# Fitting a nanobody to an acidic helical surface

A surface that mixes carboxylates with nonpolar side chains poses a chemical problem: a binder must cover the nonpolar groups while compensating the acids for the water they lose. The largely helical site studied here, on a PucR family transcriptional regulator from Streptomyces, presented such a mixture.

Target sequence: MDQGDAARRVRLVREALVLVAASAEEQRAWVSRAGVGTDEIALMFDDVLRLGDGLVPGLQAIDAVFAGMTADRTVDHWSVAALAEDEGWERARLLAREILGRQRSCAGASWPFAQFPAPLGKLT

Starting nanobody sequence: QLQLVESGGGLVQAGGSLRLSCTASGSTYNMGWFRQGPGKEREFVAVITRNGGSTYYVDSVKGRFTISRDNAKNTLYLQMNSLKSEDTAVYYCAALLGFSRTDFYWGKGTRVTVSS

All structures were predicted and every outcome rests on a computed interface score, with neither confirmed by experiment. Residues are numbered sequentially along each chain rather than by an antibody scheme. All mutations were in the binder, and each mutant was compared with the parent sequence, meaning the best design up to that point.

## The binding loops and adjoining framework

The mutation N51A removed an amide from a residue that lay against target D46 and hydrogen-bonded to it through both side chain and backbone. The mutant was far inferior by the score. It could not be placed reliably on the target, plausibly because a methyl group offered the carboxylate no hydrogen bond.

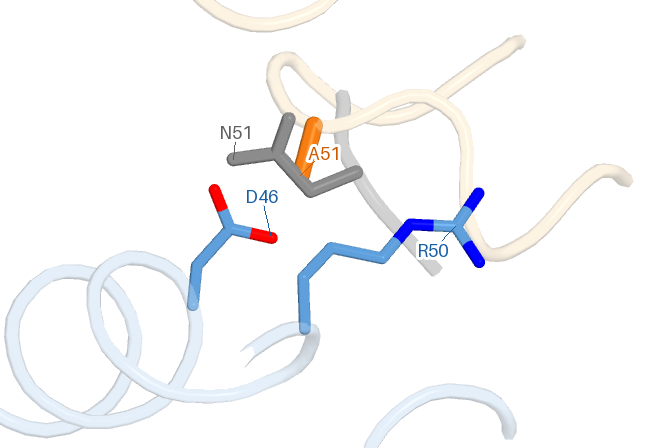
N51A beside target D46 and R50, with the old side chain gray, the new one orange and target residues blue. The close-ups each come from a single predicted structure, whose polar contacts are dashed; the description keeps to bonds found in a majority of the models.

G98N added a side chain to a glycine that only grazed target D39. By the score, this mutant was far inferior. The asparagine rested against that aspartate, a contact that did not explain the loss; the loop may have needed glycine's backbone freedom.

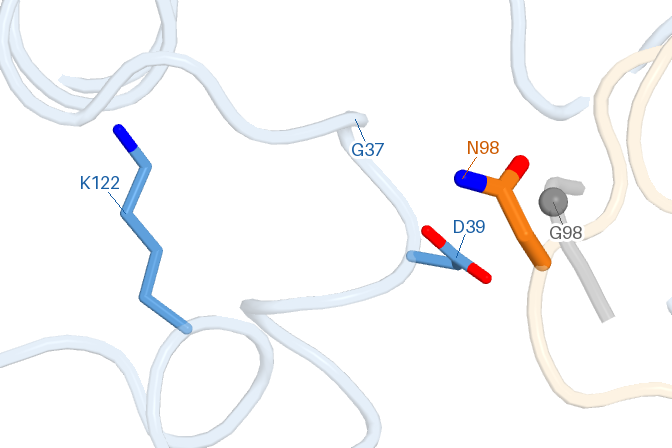
G98N with target G37, D39 and K122.

In F104V, a small branched side chain replaced a ring that leaned on target R73. The mutant proved far superior by the score and became the parent sequence. Valine made no persistent target contact, but the binder shifted. Binder Y29 gained contact with target L123, binder F99 met target A42, and binder Y56 hydrogen-bonded to the backbone of target A64, while some contacts with target D46 and T70 disappeared. Removing the ring probably allowed a better overall seating.

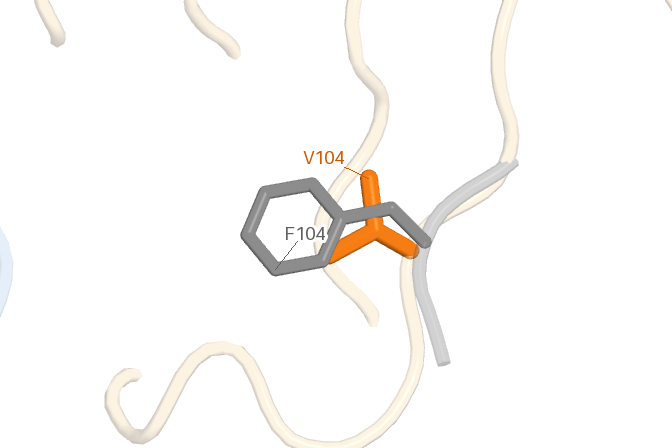
F104V, with the old binder superimposed on the new pose.

V47E put a carboxylate in place of a valine that brushed target A67, T70 and A71. The result was far inferior by the score. No dependable pose emerged, perhaps because this weakly polar patch could not compensate a charge for lost water.

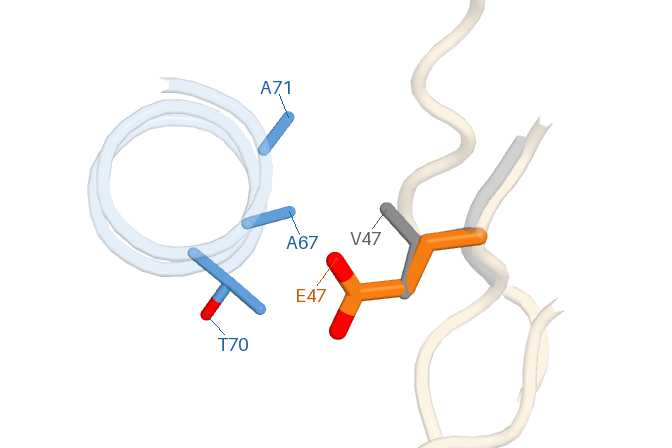
V47E superimposed on the earlier pose, near target A67, T70 and A71.

Binder R50 formed a salt bridge with target D46, and R50N made it shorter and neutral. The score ranked the mutant far inferior. Its placement was uncertain, suggesting that arginine's charge, reach or both mattered beside this acid.

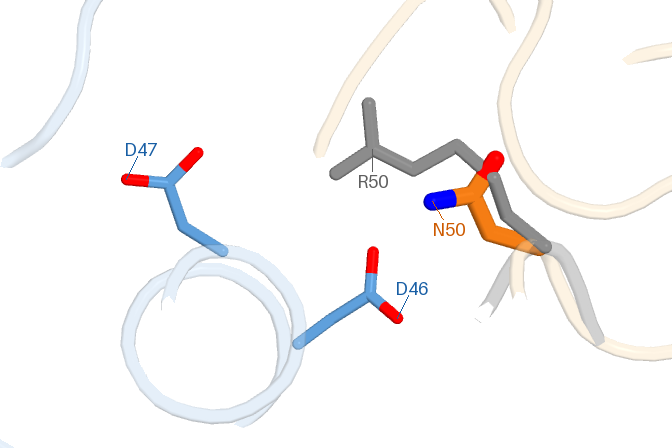
R50N overlaid on the earlier pose, with target D46 and D47.

G53S introduced a small polar side chain where glycine lightly touched target D63. This mutant was far inferior by the score and had no well-defined pose. The turn may have lacked room for a side chain or required backbone angles best suited to glycine.

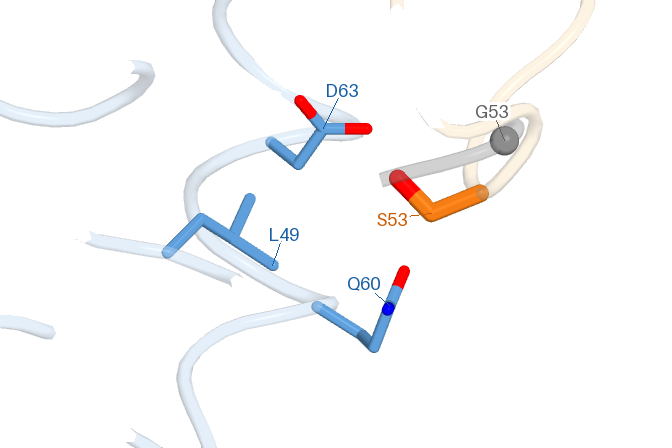
G53S overlaid on the earlier pose, with target L49, Q60 and D63.

## The target's tail and helical face

T28K placed a long cationic side chain where threonine skimmed target L123, near the end of that chain. The mutant was inferior by the score. Lysine found no steady partner. Hydrogen bonds appeared from binder S54 to target Q60 and from binder R101 to the backbone of target A71, but binder Y29 lost target L43, and binder Y56 lost its bond to target A64 and its contact with A67. The cost therefore seemed indirect.

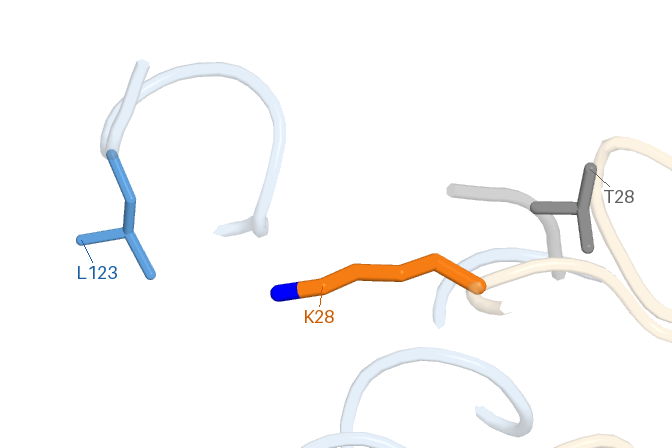
T28K beside target L123.

Binder G52 hydrogen-bonded through its backbone to target Q60, and G52Y gave it a bulky ring. By the score, the mutant was far inferior. The prediction settled on no reliable arrangement, possibly because tyrosine crowded a close approach between loop and helix.

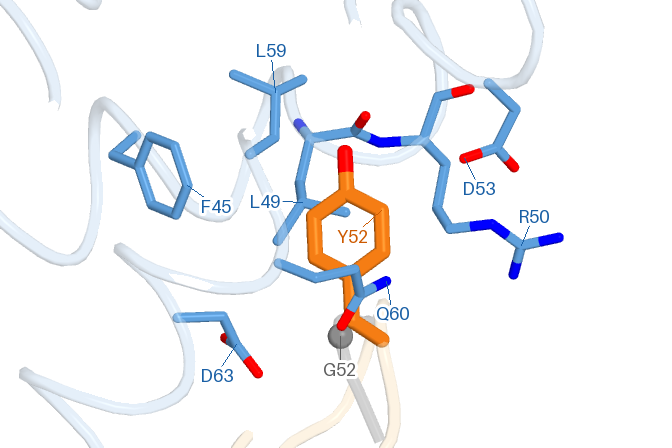
G52Y superimposed on the earlier pose, among target residues including L49, Q60 and D63.

S100N lengthened a serine that nestled against target D39 and W78, bonding to the aspartate through both hydroxyl and backbone. The score was essentially unchanged, so serine stayed. Asparagine kept the packing and backbone bond but lost the side-chain bond, which was apparently dispensable.

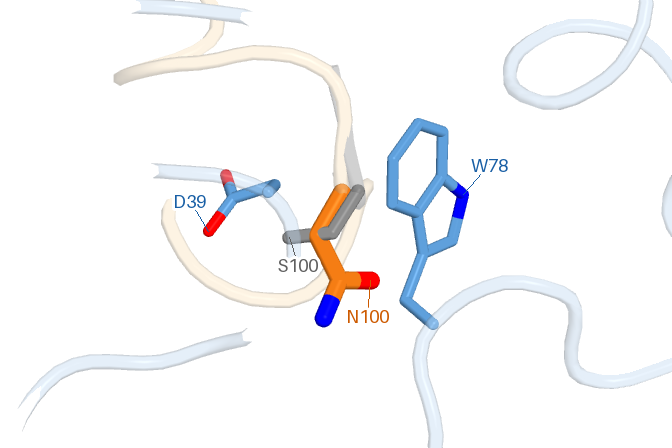
S100N with target D39 and W78.

Y29V removed a ring that contacted target L43 and L123 and hydrogen-bonded to the latter's backbone. The mutant scored about level with the parent sequence and was not retained. Valine kept only the packing against target L123, implying that tyrosine's extra contacts brought little net benefit.

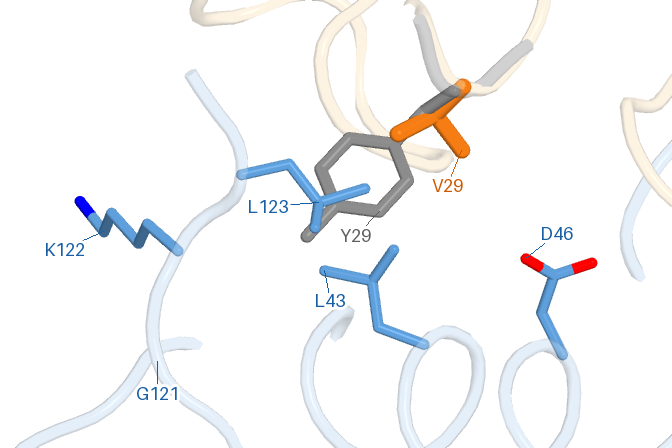
Y29V among target residues including L43, D46 and L123.

## The loops facing the target helices

Binder R101 lay against target T70 and R73, bonding to the former's backbone while bringing a like charge near the latter. R101Y substituted a neutral ring. The two sequences were comparable by the score, and the parent sequence stood. Tyrosine preserved the bond and packing; binder V47 gained contact with target A71, while binder D103 lost a salt bridge to target K122. Gains and losses may have cancelled.

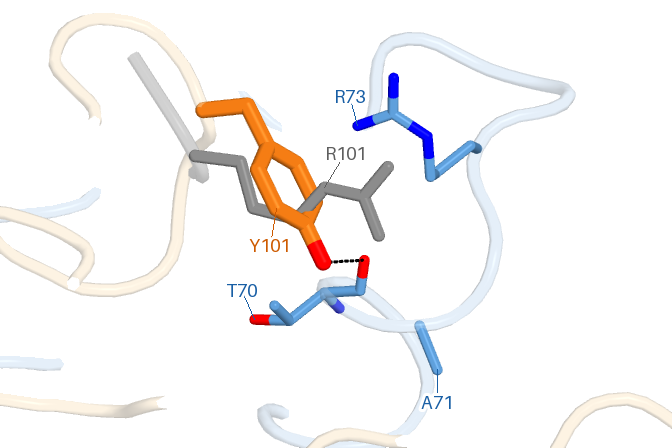
R101Y with target T70, A71 and R73.

S100H brought an imidazole ring into the serine's place beside target D39 and W78. The mutant was far inferior by the score and could not be positioned with confidence. Since asparagine had been tolerated, the larger, rigid ring probably exceeded the available space.

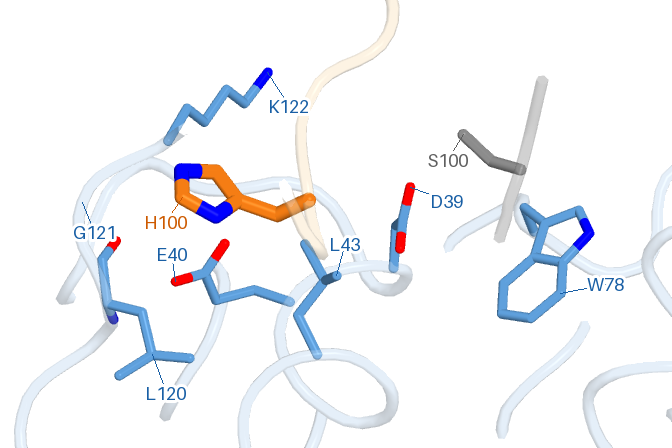
S100H overlaid on the earlier pose, among target residues including D39, L43 and W78.

With S100R, the same serine, hydrogen-bonded to target D39, gave way to a long cation. The score placed this mutant far below the parent sequence. The binder shifted, arginine held no lasting contact, and the salt bridge from binder D103 to target K122 was lost. As with histidine, size was the likely obstacle, despite the complementary charge.

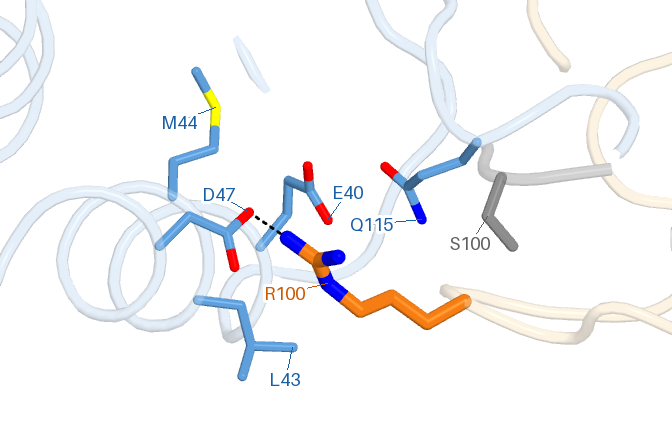
S100R with the old binder superimposed on the new pose, near target residues including E40, L43 and D47.

F99I exchanged a ring for a branched aliphatic group. The phenylalanine had contacted target A42, L43, D46, F66 and W78, while its backbone bonded to target D39 and T70. The mutant ranked far inferior by the score. No trustworthy pose was found; isoleucine presumably could not fill the same broad, largely nonpolar space.

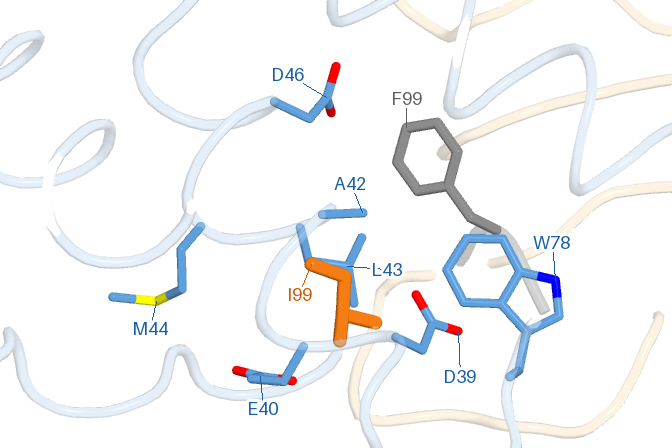
F99I overlaid on the earlier pose, among target residues including A42, L43 and W78.

G53E installed an acid at the glycine that grazed target D63. By the score it was far inferior, and its pose was unresolved. Charge repulsion may have contributed, but neutral serine had also fared badly, pointing to a need for glycine itself.

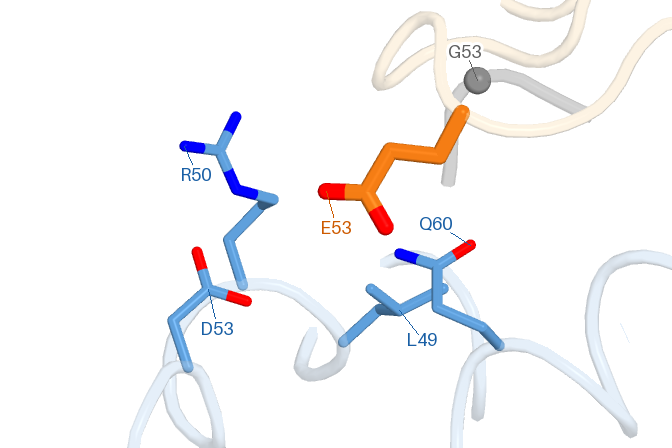
G53E superimposed on the earlier pose, with target L49, R50, D53 and Q60.

R101W put an indole in place of the arginine lying against target T70 and R73. This mutant was superior by the score and became the parent sequence. Tryptophan kept both contacts and the bond to the backbone of target T70. As with tyrosine, the like-charge pairing vanished, binder V47 met target A71, and binder D103 lost its salt bridge, so charge removal alone seemed insufficient. The advantage may have come from the broader ring or from a backbone hydrogen bond that binder N51 gained to target D46.

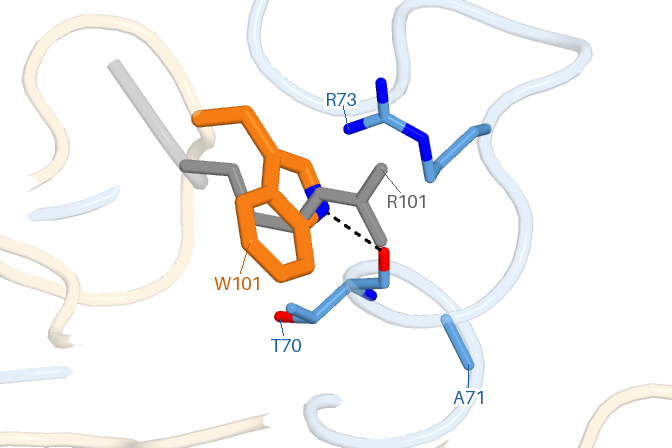
R101W with target T70, A71 and R73.

## The rim beside the target's tail

L97I moved the branch point of a side chain resting on target L123. The score hardly moved, and leucine was kept. Isoleucine contacted target K122 instead, apparently an even exchange.

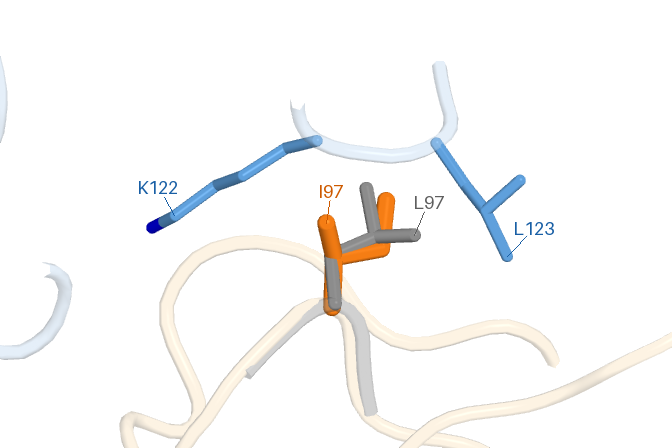
L97I beside target K122 and L123.

S27G deleted a side chain at a position in glancing contact with target L123. Neither superior nor inferior by the score, the mutant was set aside. Glycine had no regular target contact. Binder S54 gained a hydrogen bond to target Q60, whereas binder Y29 lost target L43 and binder N51 lost a backbone bond to target D46. The serine itself probably contributed little.

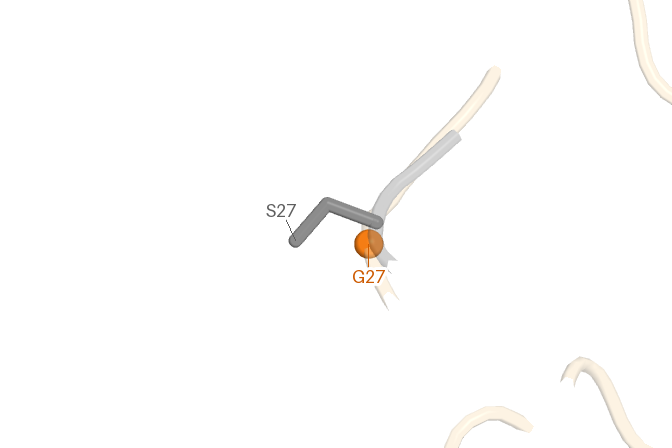
Close-up of S27G.

## The interface as a whole

The best design in the series carried F104V and R101W and was far superior to the starting sequence by the score, with a confidently predicted interface.

Final nanobody sequence: QLQLVESGGGLVQAGGSLRLSCTASGSTYNMGWFRQGPGKEREFVAVITRNGGSTYYVDSVKGRFTISRDNAKNTLYLQMNSLKSEDTAVYYCAALLGFSWTDVYWGKGTRVTVSS

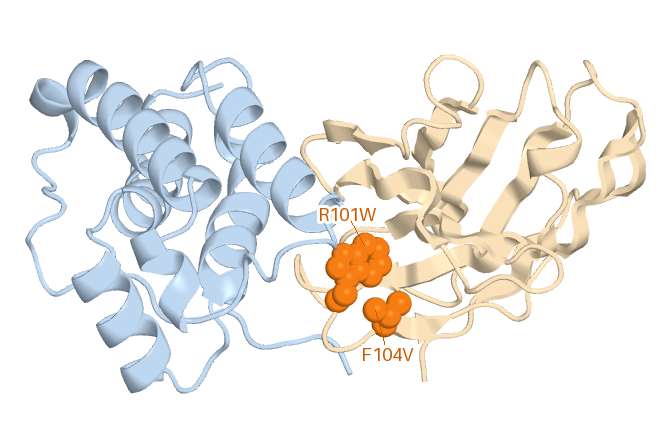
The final complex, with the target pale blue, the binder pale orange and the side chains changed by F104V and R101W as orange spheres.

The predictions favored a binder with two main anchors. One was polar: cationic R50 and the amide of N51 engaged target D46, while glycines at binder positions 52 and 53 apparently let the loop lie close. Binder T49 and S54 bonded to target D63, and binder Y56 covered target A67, G68 and A71, although these three binder positions were never varied.

The other anchor centered on binder F99, whose aromatic ring lay among target A42, L43, F66 and W78. Around it, the predictions favored glycine at 98, a compact polar residue at 100, tryptophan at 101 against target T70 and R73, and valine over phenylalanine at 104.

Binder positions 27, 29 and 97 tolerated the substitutions tried. The changes to avoid, for predicted binding, were side chains at glycines 52, 53 and 98, bulk at 100, an acid at 47, lysine at 28, and loss of the ring at 99 or of either polar partner of target D46.